Student: The target is the ATP synthase epsilon chain from a Leptospiraceae bacterium.

Target sequence: MAEGEHKDKTIHLSIVSPAALLYENEVKYAQVPVHDGLIGVLPGHAAYISMLGWGMLTLHDKLGVSKFVIDGGFLEIAPDRITVLANHAENLDDVDQETAEKNLEEALLLPAYGEVAMQVREQRIAAARTRLNALKDK

Starting minibinder: SAKERLKEQNELLKQQVKASIDRHREIVKARGGDERLLDELDELEERSNRIFADKAIQIEEFFAALDQ

Modelled complex:
């Protein structure tokens, strides 16, 4: 009886932002931040669309593990590919700790008079903390 | 009804996805109109429309089966 023949299955994944196509390759697995947590995506995952959350996307390809910081957007899982349409994204290797620390300090000083100002302040705090937390895991 | 609520939720998400794609397209054009990014957005829109259309059919079929 032959062993299974399903080793090293992959699915095409792209990370797209308005600035660039940040990543495009075959992946074995991805963990994607969605609005209510993390979703693990393997080849053959059912078709799915959801809003992205703010957090770290981790993917595994033939070259190893890559990590990206995602600031919202949409996730599309189709039968033959995964698309991460990010409002903003960057490779964790390009995230600068001093810049993230400065951004957090500036965000903490922002005024919170009114709902809009409070929302902007909280979003900037969350984005900076997400980057600092992701850098700790580097 | 539950059927009508699910159909409305599917349409709302479809509208949100279309709006996001349109906004991305506008920004890409303003930044120089990178053809690779524009093609990616066009393909994404086509695939997402199929996913939403298939979902609408699945909703109709699920509730039709319950009436039997």
């Amino acid at each position: 009886m032959a062993e299974g023949e399903h080793k090293d299955k992959t699915i095409h994944l792209s990370i797209v932002s308005p600035a660039a196509l940040l990543y495009e390759n075959e992946v074995k697995y991805a963990q994607v931040p969605v609005h209510d947590g993390l979703i693990g995506v393997l080849p053959g995952h059912a078709a799915y669309i959801s809003m992205l959350g703010w957090g770290m996307l981790t993917l595994h390809d033939k070259l190893g593990v890559s990590k990206f910081v995602i600031d919202g957007g949409f996730l599309e899982i189709a039968p033959d590919r995964i698309t991460v349409l990010a409002n903003h994204a960057e490779n964790l290797d390009d995230v600068d700790q001093e810049t993230a620390e400065k951004n957090l300090e500036e965000a903490l000083l922002l005024p919170a008079y009114g709902e809009v100002a409070m929302q902007v302040r909280e979003q900037r705090i969350a984005a900076a903390r997400t980057r600092l937390n992701a850098l700790k895991d580097k | 009804s539950a059927k009508e609520r699910l159909k409305e939720q599917n349409e709302l998400l479809k509208q949100q996805v279309k709006a996001s794609i349109d906004r991305h397209r506008e920004i890409v054009k303003a930044r120089g109109g990178d053809e690779r990014l524009l093609d990616e957005l066009d393909e994404l829109e086509e695939r997402s429309n199929r996913i939403f259309a298939d979902k609408a059919i699945q909703i109709e079929e699920f509730f039709a089966a319950l009436d039997q």

The structures and outcomes here are all predictions, with no binding measurements behind them.

What does the first step, L to F at position 44 of the binder, do?

Tutor: The predicted effect is positive. L44, in the binder's second helix, lies against the target's strand residues E76, T83 and L85, and F44 keeps the same partners. The larger aromatic side chain probably covers that patch more fully. F44 is carried forward.

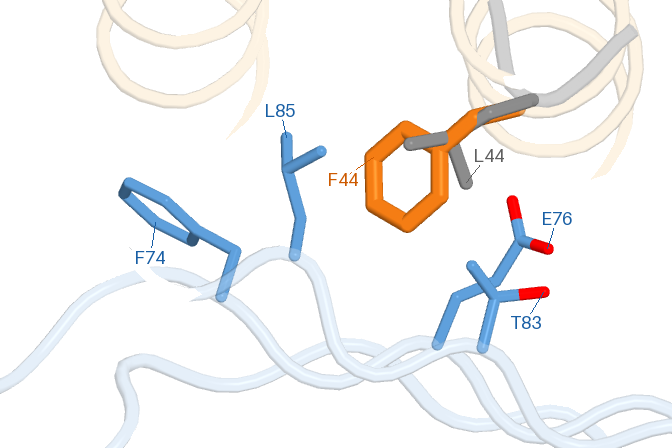
L to F at position 44, with the old side chain in gray, the new one in orange and target residues F74, E76, T83 and L85 in blue. Only one of the repeated predictions is pictured each time, with dashes for its possible hydrogen bonds; a bond that most other predictions lack is treated as absent in the text.

Student: What about V to M at position 17 together with I to Y at position 51?

Tutor: That ranks far worse than the best design so far. V17, in the first helix, rests on the target's F74, while I51, in the second, meets the target's A47 and I49. With both replaced, the binder has no reliable placement. The bigger side chains may crowd these hydrophobic contacts, but either could be responsible. Neither is kept.

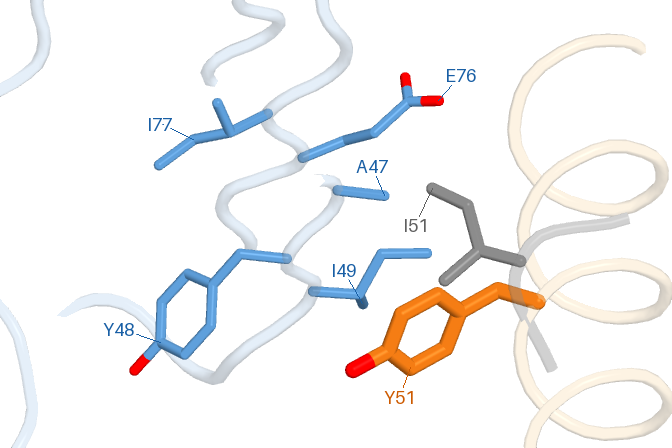
I to Y at position 51, near target residues A47, Y48, I49, E76 and I77.

Student: And E to P at position 35?

Tutor: The predicted effect is strongly negative, so E35 stays. It has no lasting contact with the target, yet the proline variant cannot be placed with confidence. Proline restricts the backbone and lacks an amide hydrogen, so it may disturb the second helix just ahead of the binder's interface residues R36 and L37.

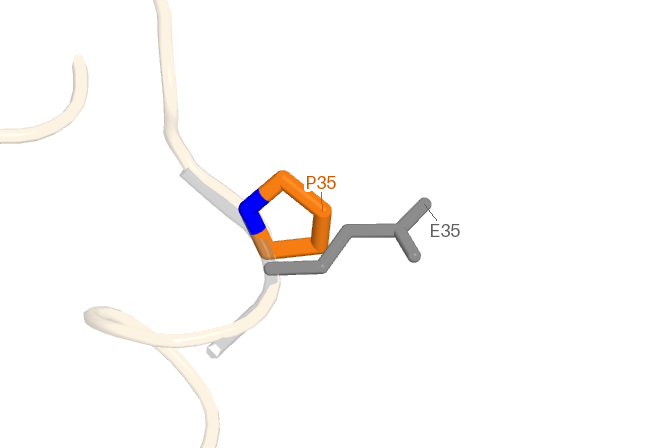
E to P at position 35, with no target residue close enough to draw.

Student: How does S to Q at position 20 fare alongside R to A at position 47?

Tutor: The pair ranks far worse and is dropped. S20, in the first helix, sits against the target's F74. R47, in the second, lies along the target's E76 and R81, forming a salt bridge with E76 and a hydrogen bond to T83. The variant has no convincing binding mode. Alanine cannot make those polar links, and glutamine may be too large, but this step does not separate the two.

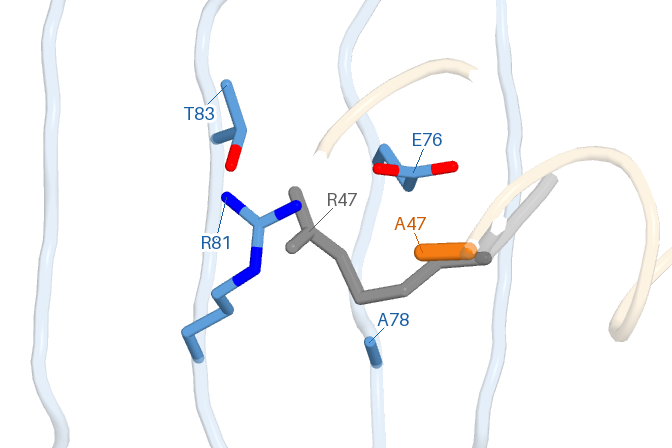
R to A at position 47, beside target residues E76, A78, R81 and T83.

Student: What happens with A to L at position 2?

Tutor: It ranks worse, and A2 remains. At this tip of the first helix, neither residue makes steady contact with the target, so the contacts do not explain the loss.

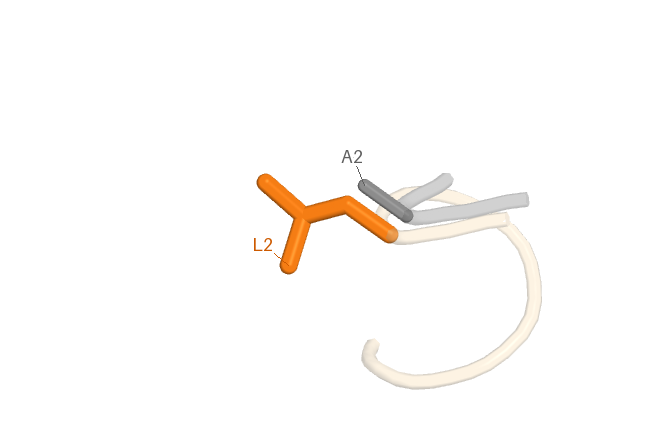
A to L at position 2, with no target residue nearby.

Student: What about F to G at position 44?

Tutor: The predicted effect is large and negative. F44 covers the target's E76, T83 and L85, and with glycine the binder's placement becomes uncertain. Removing the side chain probably leaves a gap, and glycine may also loosen the helix. That fits the order seen here, phenylalanine above leucine and glycine far below phenylalanine. F44 stays.

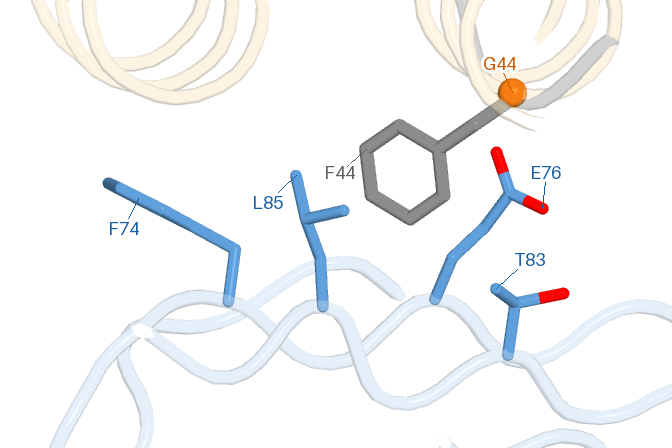
F to G at position 44, overlaid on the earlier design's pose, with target residues F74, E76, T83 and L85.

Student: Suppose L to E at position 37 is combined with R to K at position 47?

Tutor: The design ranks far worse, and neither replacement is retained. L37, in the second helix, nestles against the target's A20 and L21, while R47 links the target's E76 and T83. No dependable complex emerges for the variant. Glutamate puts a charge on a nonpolar patch, and lysine keeps arginine's charge but lacks its branched hydrogen-bonding head. Either or both could explain the drop.

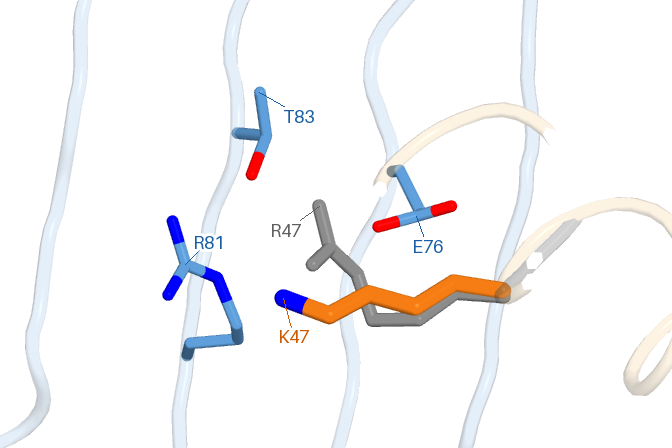
R to K at position 47, overlaid on the earlier design's pose, with target residues E76, R81 and T83.

Student: And R to N at position 47 on its own?

Tutor: It also ranks far worse, with no trustworthy placement on the target. Asparagine is short and neutral, so it cannot form the salt bridge to the target's E76 and may not reach T83. This single replacement suggests that R47 matters in itself, despite the like charge of the target's R81 nearby. Arginine stays.

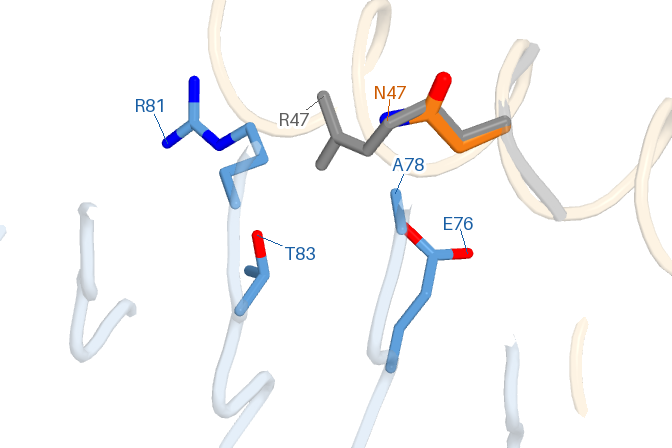
R to N at position 47, with target residues E76, A78, R81 and T83.

Student: What does I to V at position 51 do?

Tutor: The predicted effect is sharply negative, so I51 is retained. Isoleucine touches the target's A47 and I49, whereas the valine variant has no well-defined position on the target. Valine is only one carbon smaller, which suggests a close fit here. The earlier tyrosine result agrees, although that replacement does not come alone.

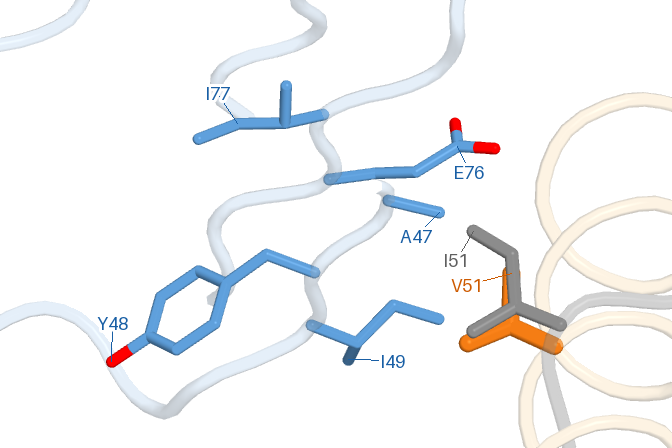
I to V at position 51, facing target residues A47, Y48, I49, E76 and I77.

Student: How about Q to M at position 16 with R to Q at position 31?

Tutor: Together they rank better, and both are carried forward. They lie in the first helix. Q16 only grazes the target's F74, while M16 settles against both F74 and the target's M51, plausibly because a flexible nonpolar side chain suits that surface. R31 rests on the target's A19, whereas Q31 just brushes P18 and A19. The binder's H24 also gains contact with the target's S17. This step alone cannot assign the credit.

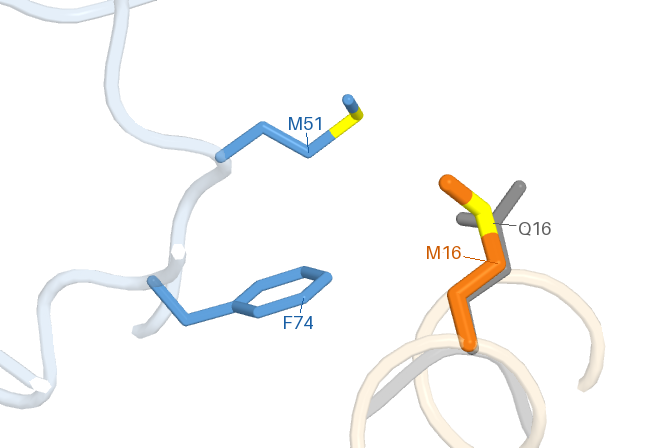
Q to M at position 16, next to target residues M51 and F74.

Student: What comes of L to D at position 6?

Tutor: The predicted effect is positive, and D6 joins the best design so far. Neither residue holds a contact with the target, so the interface offers no explanation. Aspartate might suit this early part of the first helix, but that is a guess.

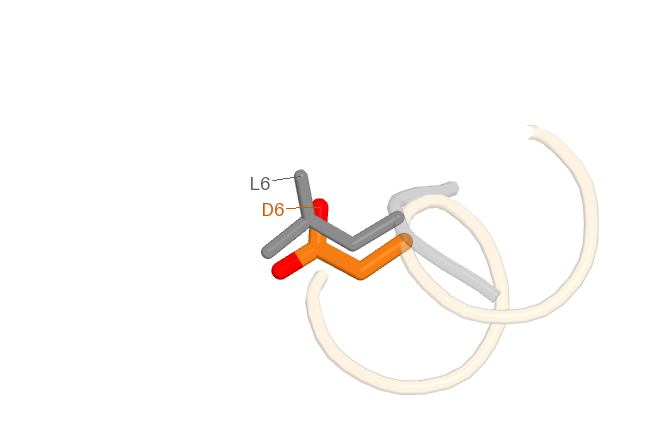
L to D at position 6, with no target residue within drawing range.

Student: And E to Y at position 43?

Tutor: That ranks far worse and is discarded. E43, in the second helix, makes only glancing contact with the target's R81, yet with tyrosine the complex is no longer confidently modelled. The cause could be the lost negative charge or the added bulk.

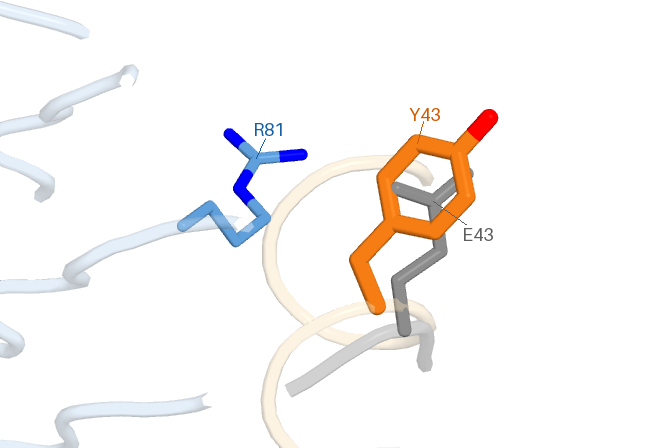
E to Y at position 43, near target residue R81.

Student: What about E to K at position 43?

Tutor: The predicted effect is neutral, and E43 stays. K43 loses even the faint contact with the target's R81. Since reversing the charge is tolerated, tyrosine's trouble more likely comes from its bulky ring than from losing the acid.

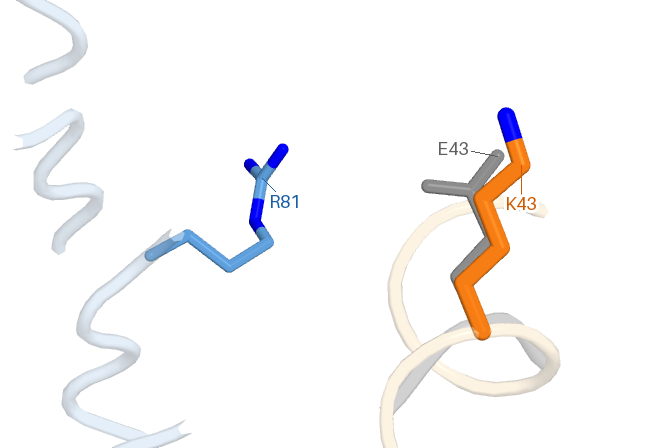
E to K at position 43, shown with target residue R81.

Student: How does I to R at position 27 turn out?

Tutor: It ranks far worse, so I27 remains. This first-helix residue leans on the target's loop residue P18. Arginine keeps that contact and adds a hydrogen bond to the backbone of the target's N87, so the contacts alone do not account for the drop. Perhaps partly burying a charge beside proline costs more than the new bond returns.

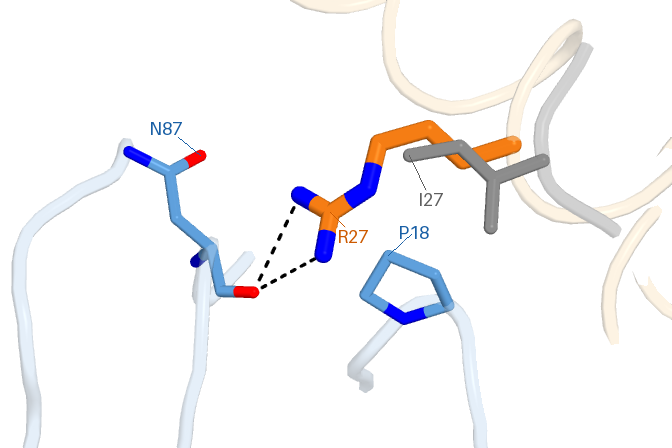
I to R at position 27, beside target residues P18 and N87.

Student: And E to A at position 26?

Tutor: The ranking is about the same, and E26 stays. Neither side chain engages the target steadily from this spot in the first helix, which probably explains the tolerance.

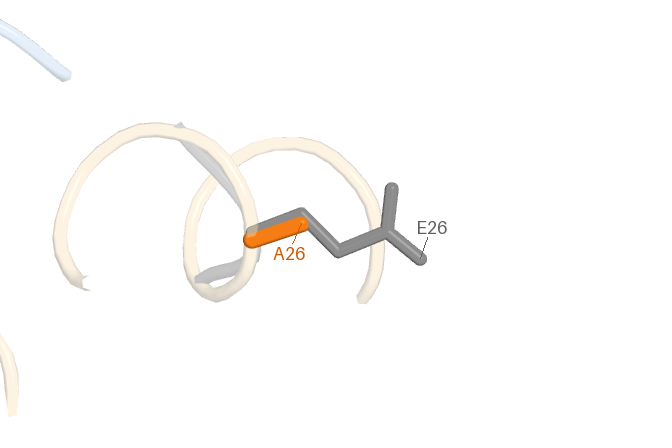
E to A at position 26, with no target residue near enough to show.

Student: What does Q to R at position 31 do?

Tutor: The predicted effect is neutral, so Q31 is kept. Restoring arginine trades a light touch on the target's P18 and A19 for firmer contact with A19, without a clear benefit. This suggests that the earlier paired gain comes mainly from M16.

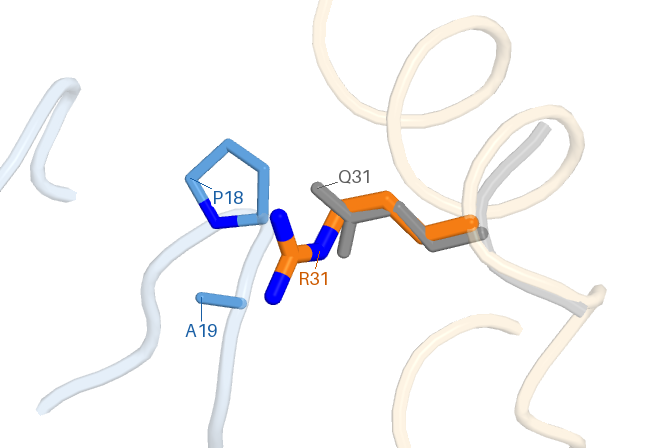
Q to R at position 31, near target residues P18 and A19.

Student: Which design is best overall?

Tutor: The one carrying L to D at position 6, Q to M at position 16, R to Q at position 31 and L to F at position 44. It ranks far better than the start, and its interface is predicted with confidence.

Final sequence: SAKERDKEQNELLKQMVKASIDRHREIVKAQGGDERLLDELDEFEERSNRIFADKAIQIEEFFAALDQ

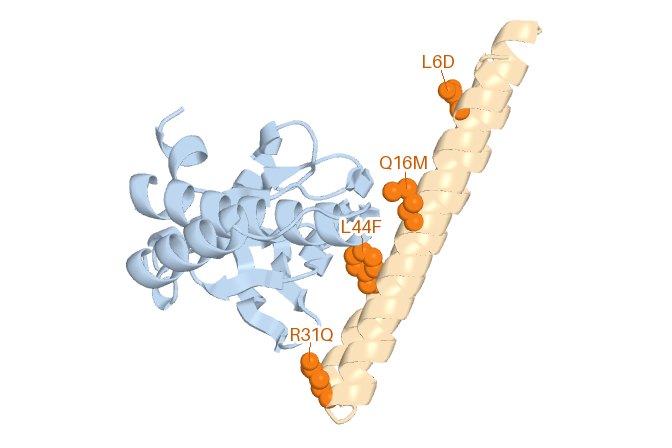
The whole final complex, with the target in pale blue, the binder in pale orange and the side chains that differ from the start as orange spheres.

Student: So what does this target want from a binder?

Tutor: The predictions favor well-fitted nonpolar side chains on two helices: an aromatic ring at binder position 44 over the target's E76, T83 and L85, isoleucine at 51 against the target's I49, isoleucine at 27 on the target's P18, and probably methionine at 16 across the target's M51 and F74. Beside these they favor arginine at 47, reaching the target's E76 and T83.

The modelled interface also uses the binder's L13, V17 and S20 around the target's F74, the binder's H24 and V28 at the target's P18, and the binder's L37 and F52 on the target's L21 and I49, respectively. The binder's R36 and E40 form salt bridges with the target's E24 and R81. None of these binder residues is replaced alone, so their needs are less certain.

The predictions argue against shrinking binder positions 44, 47 or 51, and against arginine at 27, proline at 35, tyrosine at 43 or leucine at 2. They favor a side chain whose size and chemistry match its patch over one that merely adds a contact.